The target is a PAS domain-containing protein from Verrucomicrobiota, or possibly a single domain of it. Its binding site combines one face of a helix near the C-terminus with neighbouring strands and a loop. Every structure and outcome described here is a prediction, and none comes from measurement.

Target sequence: MPEYDKLLQIKLPEALESAIDGIDRSYDLPKQLLDADVSEFEELDCCVFAYFDRDDIFYLNQEGRKLLDMRRSSLDERGRSSPPIFWLEDDAALRAADDFATRRQQPVQGARELVTLSWGKTWLHGTKYPIRSLQGQTIAILFAGYEIPPSRQIKLVAEHYRDTQFGIGEN

Starting design, an 83-residue minibinder: EPGRFLPDPDAIIQVFLDLRRILRENGTTRTADEMKDLFRKYASGNPEVYEFLSYNFEEEPDFLRDLVEILRDVYGVDVRLRD

Computed backbone of the complex, before any changes:
Amino acid sequence: MPEYDKLLQIKLPEALESAIDGIDRSYDLPKQLLDADVSEFEELDCCVFAYFDRDDIFYLNQEGRKLLDMRRSSLDERGRSSPPIFWLEDDAALRAADDFATRRQQPVQGARELVTLSWGKTWLHGTKYPIRSLQGQTIAILFAGYEIPPSRQIKLVAEHYRDTQFGIGEN
Amino acid sequence: EPGRFLPDPDAIIQVFLDLRRILRENGTTRTADEMKDLFRKYASGNPEVYEFLSYNFEEEPDFLRDLVEILRDVYGVDVRLRD
């Protein structure tokens, strides 16, 4: 269906590339993103998060917090300094996108990311951006994208099951 | 929030298979409320799927319409929603 092909085409806000280019790499990256002018990433119309490793997410913007039930004003609403209440799925294909961004120092467009919480999972679709130090090494990855709507996630699963049966030739 | 996130895919797929059978046997014209009730009825044996469907029927404006499109496009059942 052409409509489902459109789900895989991500149009990110135009300000995103400029905000990424504006990152001061000689400055503490978590502090810069959390304490910087919120107009850079905070209020963009897409989910934005950044991590040093898949288990070390240090930034999540307003849209991301709305999606992931986190509040910007606290790392833990109960006043704890614990790690985030979600993590990125440890999957070879998802890790390969991170590896590609890191090694090629190029954005990975059309990337999917699975955010895992203790009670559920949701898929995002977007672009992974390597954040480079002044020395040129990738020091973090920034993801920007949108939740795949729940009904579209269901359709992807349903099509997969159908296509698996079709590959056997029985439907 | 319970029901916000995608549950076990196998359980969701089974709901569609059950609905395909029922709709082929009993007719494919329904009101929106009747279709939501059918989805919930066949999800009732799995609380996680029931909560997911119930949440999204309330929170996603086009959720039912999208599920009806899945019935049509993937399962070959053309449900017509009437007023």

The starting binder covers target P150, I154, V157, A158 and Y161 with mostly hydrophobic side chains. In its N-terminal loop, R4 forms a salt bridge with target E147, and F5 lies against target L117 and W119. Each mutant is built on, and compared with, the best design so far, called the parent sequence. All changes are in the binder.

## Positions 12 and 56

What does I12K+N56S do, given that I12 rests on target I154 and N56 on target P150?

The mutant comes out far behind in the prediction and is dropped. No reliable pose emerges. A charge beside hydrophobic target I154 is a plausible cause, but its effect cannot be separated from that of N56S.

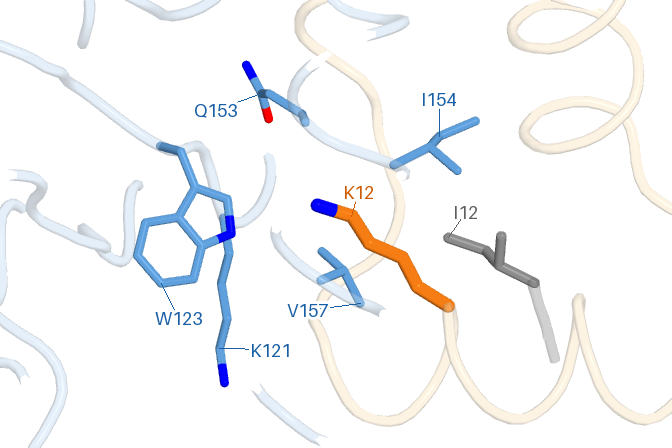
I12K near target Q153, I154 and V157, with the old side chain in gray, the new one in orange and target residues in blue. The close-ups each come from a single predicted structure, whose polar contacts are dashed; only those that persist from model to model count as bonds in the text.

## Positions 13 and 69

Binder I13 touches target V157, A158 and Y161, while E69 has no steady partner. How does I13N+E69R fare?

It is about level in silico, so the parent sequence stays. N13 keeps only target Y161, and R69 remains unengaged. A new backbone hydrogen bond from binder D10 to target Y161 may offset the lost packing.

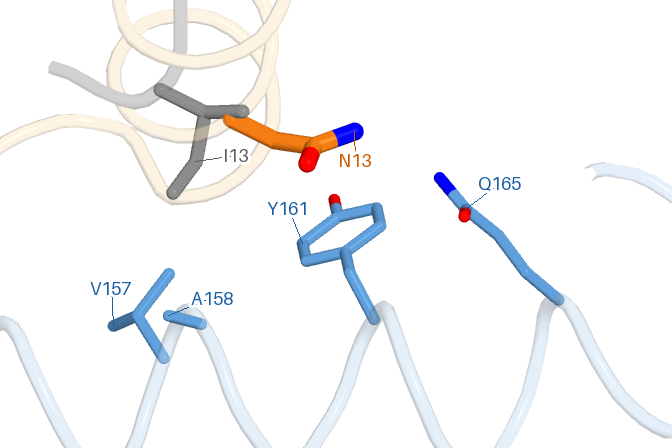
I13N beside target V157, A158 and Y161.

## Positions 5 and 16

What follows from F5Q+F16W, where F5 contacts target L117 and W119, and F16 contacts target I154?

The prediction hardly moves, and neither change is kept. In a shifted pose, Q5 meets target R71 and W119, the larger W16 adds target A158, and the salt bridge to target E147 is lost. Gains and losses may cancel.

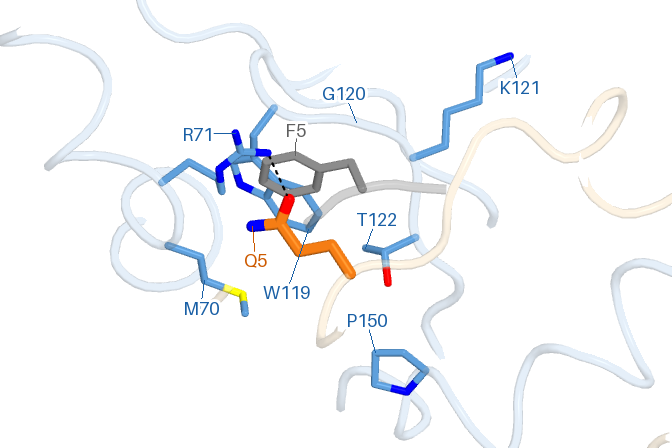
F5Q with target R71, W119 and K121.

## Position 74

Binder V74 sits against target A158 and R162. Does V74H make a difference?

Very little is predicted, and valine stays. Histidine trades target R162 for E159 while keeping A158. The pose shifts and loses the bridge to target E147, so the contacts do not readily explain the even result.

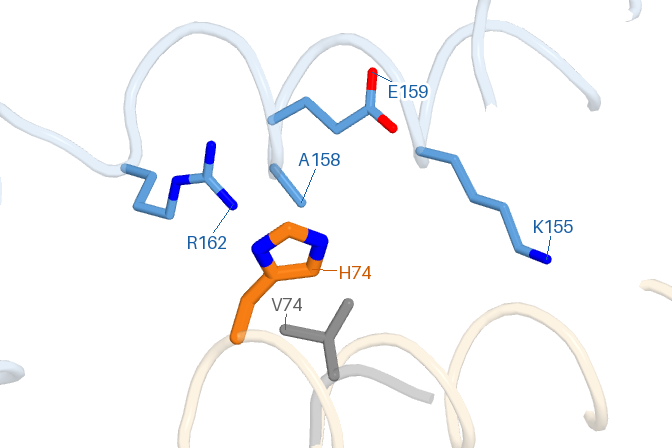
V74H among target A158, E159 and R162.

## Positions 6 and 63

Binder L6 grazes target K121, Q153, I154 and V157, and F63 covers target P150, S151 and I154. What comes of L6T+F63S?

The pair is predicted to impair binding and is discarded. The binder cannot be placed with confidence. Serine probably leaves a hydrophobic patch uncovered, although the polar threonine could also contribute.

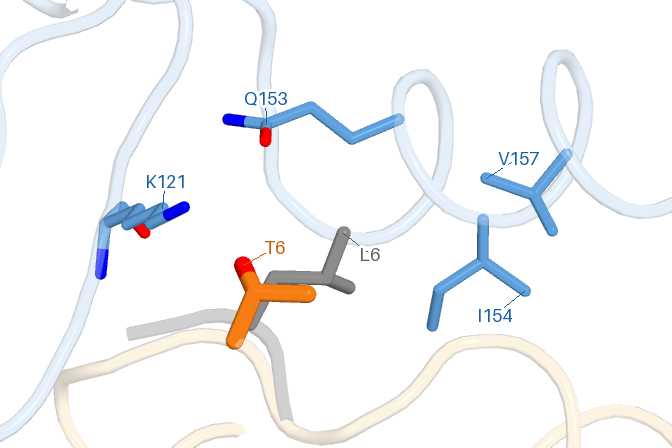
L6T laid onto the parent's pose, near target K121, Q153, I154 and V157.

## Positions 5 and 6

What about F5Y+L6V, which alters the ring on target L117 and W119 and the leucine brushing target K121?

This mutant underperforms in silico, leaving the parent sequence in place. With no dependable pose, the cause is uncertain. The added hydroxyl may be hard to bury, or the shorter, beta-branched valine may suit the loop poorly.

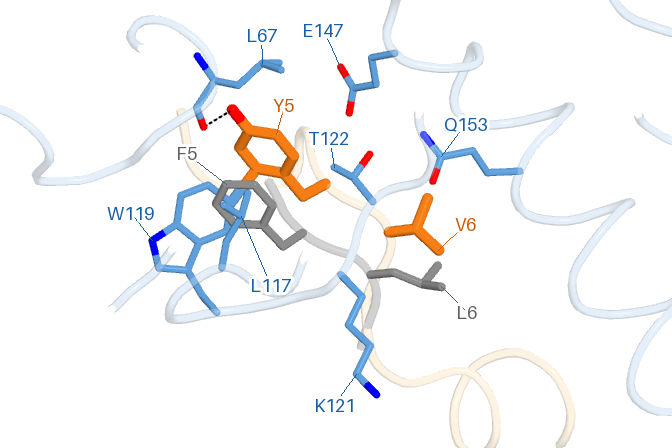
F5Y+L6V with target L117, W119, K121 and Q153.

## Position 75

Binder Y75 leans on target A158. What happens when Y75F removes its hydroxyl?

The result is a predicted gain, and the mutant becomes the parent sequence. F75 reaches target Y161 as well as A158. Binder L17 also meets that tyrosine, while binder D10 loses its hydrogen bond to it. The less polar ring seems to let a hydrophobic cluster close around target Y161.

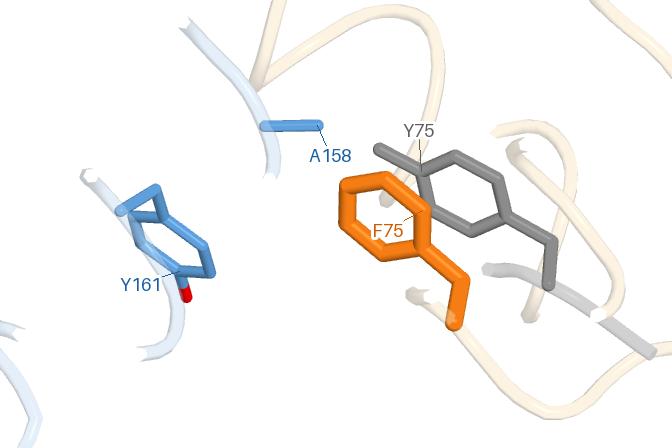
Y75F next to target A158 and Y161.

## Positions 9 and 70

Binder P9 now touches target V157, and I70 lies across target I154 and K155. How do the two acids of P9D+I70E fit?

Together they come out ahead in the prediction, and both are carried forward. D9 keeps target V157 and forms a salt bridge with target K121, against which binder L6 now settles. E70 leaves target I154, touches A158 and pairs with K155. Either new charge pair could account for the gain.

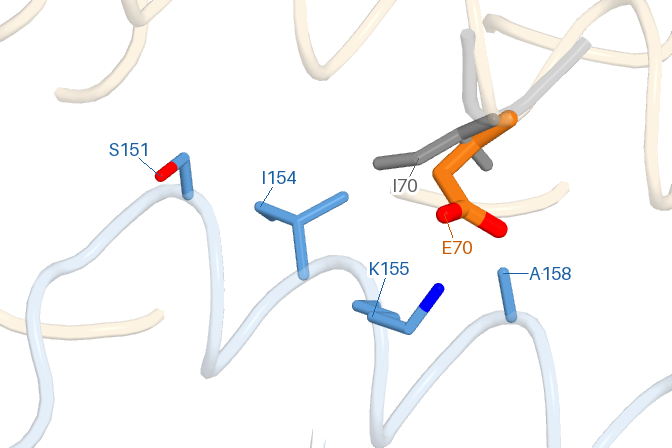
I70E with target I154, K155 and A158.

## Positions 5 and 6 revisited

In this parent, F5 nestles among target L68, L117 and W119 through T122. Binder L6 touches target K121 and Q153, with a backbone-to-backbone hydrogen bond to the lysine. What does F5K+L6M bring?

It brings a predicted loss and is set aside. The pose shifts, K5 only skims target R71 and P150, and M6 lies on target P150 and Q153. The bridges to target E147 and K121 disappear. Lysine is probably a poor substitute for a ring in this largely nonpolar pocket, though L6M may share the blame.

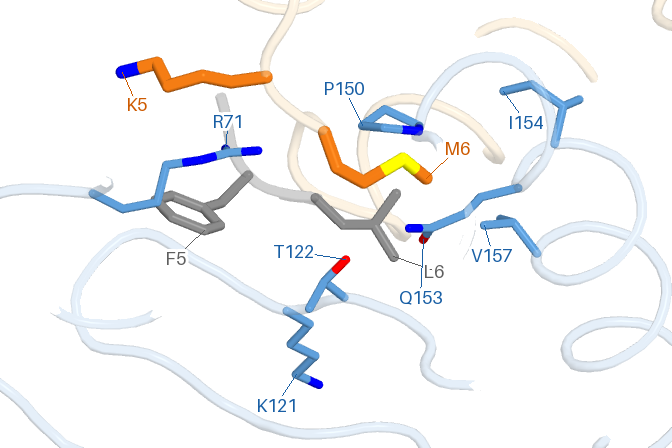
F5K+L6M near target R71, P150 and Q153.

## Positions 5 and 13

With F5 in that pocket and I13 on target V157 and Y161, what is the effect of shrinking both through F5S+I13V?

The mutant falls behind in the prediction and is not kept. S5 touches target G120 and hydrogen bonds to the backbone of target K121, while V13 retains only target Y161. Binder D9 loses its salt bridge. The new polar contacts, including a bridge from binder D66 to target K155, apparently cannot make up for these losses.

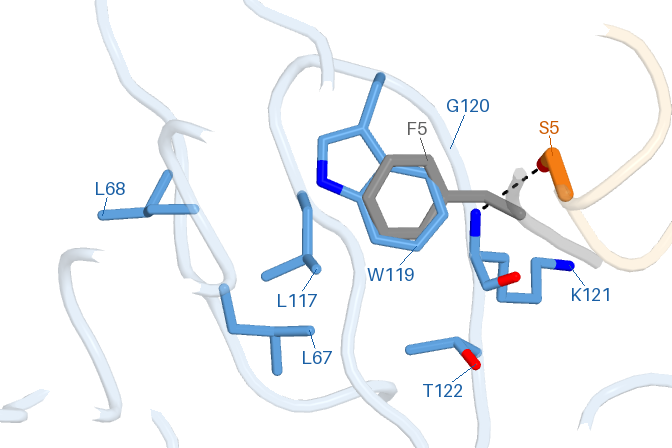
F5S among target L68, L117, W119, G120 and K121.

## Positions 1 and 70

Binder E1 lightly brushes target D69, while E70 touches target A158 and pairs with target K155. Where does E1Q+E70I land?

It outperforms the parent sequence in silico and replaces it. Q1 has no steady contact, I70 again covers target I154 and K155, and binder I13 and L17 regain target A158 and Y161, respectively. Hydrophobic packing may be worth more at position 70 than a salt bridge, which would point to D9 as the source of the earlier gain. Neither mutant isolates these effects.

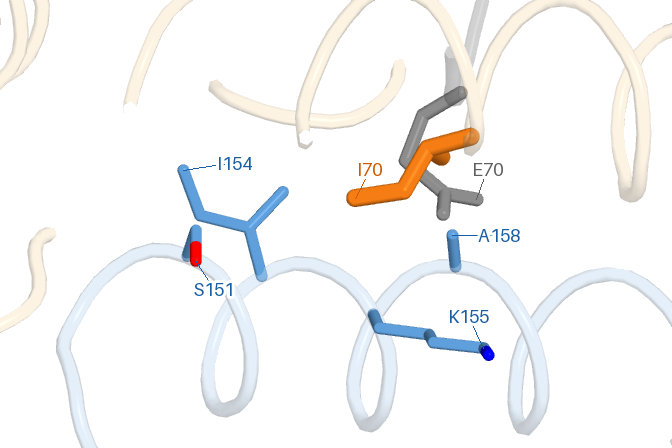
E70I with target I154, K155 and A158.

## Position 6

How does the loop respond to L6D, which replaces the leucine held against target K121 and Q153?

A large predicted loss follows, so leucine stays. D6 finds no steady partner, and the shifted binder loses the bridge to target E147 and the contacts of F5 with target L68 and L117. Leucine's packing likely holds the whole loop in register, something aspartate cannot do even with a target lysine nearby.

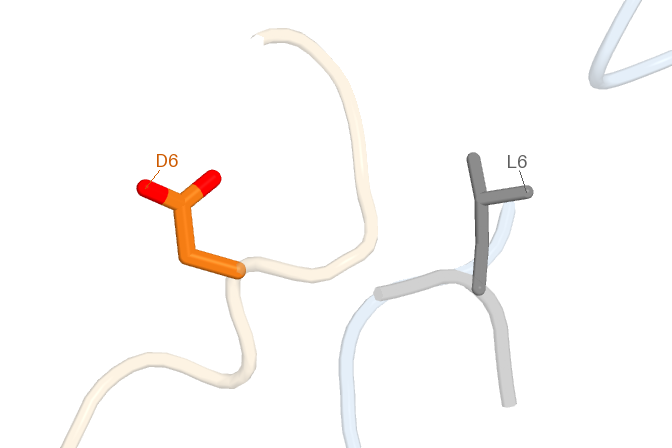
L6D with the parent binder laid onto the new pose and no target residue close enough to draw.

## Positions 66 and 75

Binder D66 hydrogen bonds to target S151, and F75 contacts target A158 and Y161. What does D66S+F75Y amount to?

The prediction is roughly a tie, and the parent sequence stands. S66 scarcely reaches target S151, and Y75 loses target Y161. Binder E60 takes over hydrogen bonding to target S151, which may compensate.

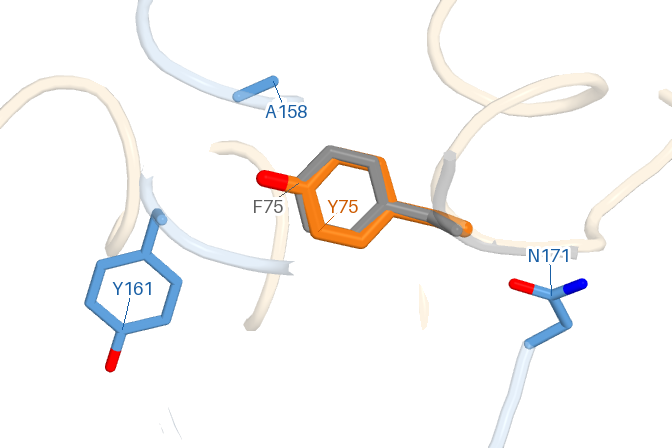
F75Y beside target A158 and Y161.

## Position 74 revisited

V74 still touches target A158 and R162. How does V74H behave in the current parent?

Again there is no clear predicted difference, and the change is not adopted. H74 contacts target A158 and E159, and binder E60 gains hydrogen bonds to target S151. Two even results suggest that this position accepts either side chain.

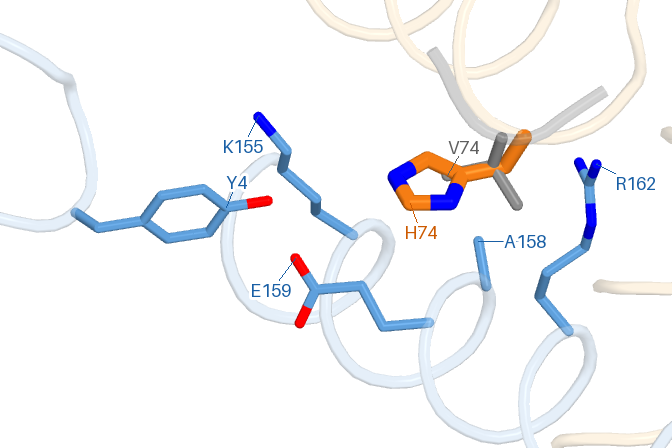
V74H with target K155, A158, E159 and R162.

## Positions 60 and 69

Binder E60 sits in a loop against target P150, and E69 has no lasting contact. What results from E60P+E69R?

The mutant underperforms badly in silico and is dropped, with no trustworthy pose to inspect. Since E69R appears earlier in a neutral pair, suspicion falls on proline, which may restrict the loop's backbone.

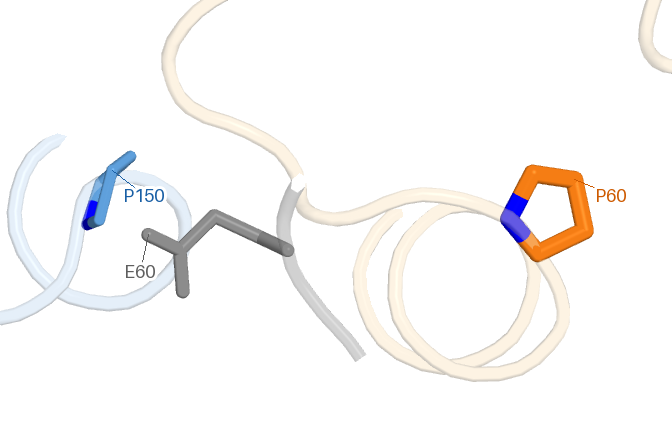
E60P laid onto the parent's pose, beside target P150.

## Positions 6 and 29

What happens with L6D+T29S, where L6 lies on target K121 and Q153 and loop residue T29 has no steady target contact?

It is predicted to impair binding severely, and the parent sequence is retained. Neither new residue engages the target, and the shifted pose again loses target E147, L68 and L117. The resemblance to L6D alone suggests that aspartate is responsible.

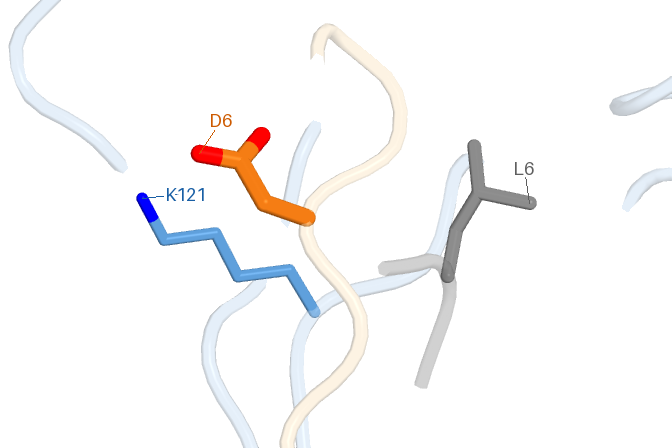
L6D near target K121, with the parent binder laid onto the new pose.

## Positions 7 and 60

Binder P7 just reaches target K121, while E60 rests on target P150. How does P7Q+E60I compare?

It comes out far behind in the prediction and is not carried forward. Q7 makes a backbone hydrogen bond with target K121, and I60 touches target S151. As the pose shifts, F5 leaves target L68 and L117 for R71 and P150, and binder R4 loses its bridge. Proline's rigidity may help set the loop's register, but E60I could matter too.

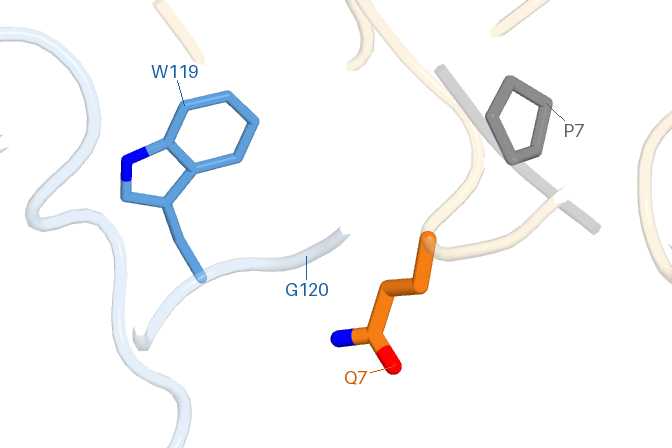
P7Q next to target W119 and G120.

## Position 70

I70 spans target I154 and K155. What does removing one carbon through I70V do?

The predicted loss is large, and isoleucine stays. Valine touches the same two residues, yet the pose shifts and the binder's N-terminal loop loses target E147, L68 and L117. The local contacts do not explain so large an effect, especially as an earlier parent accommodates glutamate here.

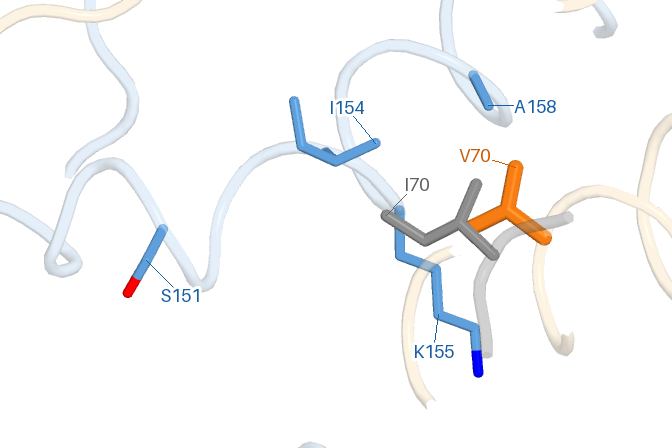
I70V with target S151, I154, K155 and A158.

## What the target wants from a binder

The best design overall carries E1Q+P9D+Y75F. It comes out far ahead of the start in the prediction, with a confidently modelled interface.

Its sequence: QPGRFLPDDDAIIQVFLDLRRILRENGTTRTADEMKDLFRKYASGNPEVYEFLSYNFEEEPDFLRDLVEILRDVFGVDVRLRD

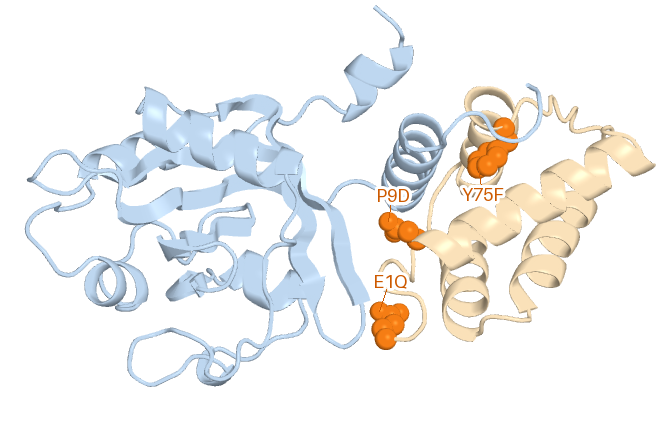
The whole final complex, with the target in pale blue, the binder in pale orange and the side chains of E1Q+P9D+Y75F as orange spheres.

On the target's helix, the predictions favor broad hydrophobic cover. Binder F16, F52, F63, L67 and I70 surround target I154, and binder I13, L17 and F75 gather at target Y161. Single changes support isoleucine over valine at position 70 and phenylalanine over tyrosine at 75, although tyrosine is tolerated alongside D66S. Position 74 accepts valine or histidine.

At the target's strands, the predictions favor a well-seated binder loop, with phenylalanine at position 5 against target L68, L117 and W119, and leucine at 6 against target K121 and Q153. Complementary charges flank them, with binder R4 facing target E147 and binder D9 facing target K121.

The clearest changes to avoid are aspartate at binder position 6 and valine at 70. Paired changes also argue, less directly, against lysine at 12, serine at 63, proline at 60, and replacing P7 or a well-seated F5.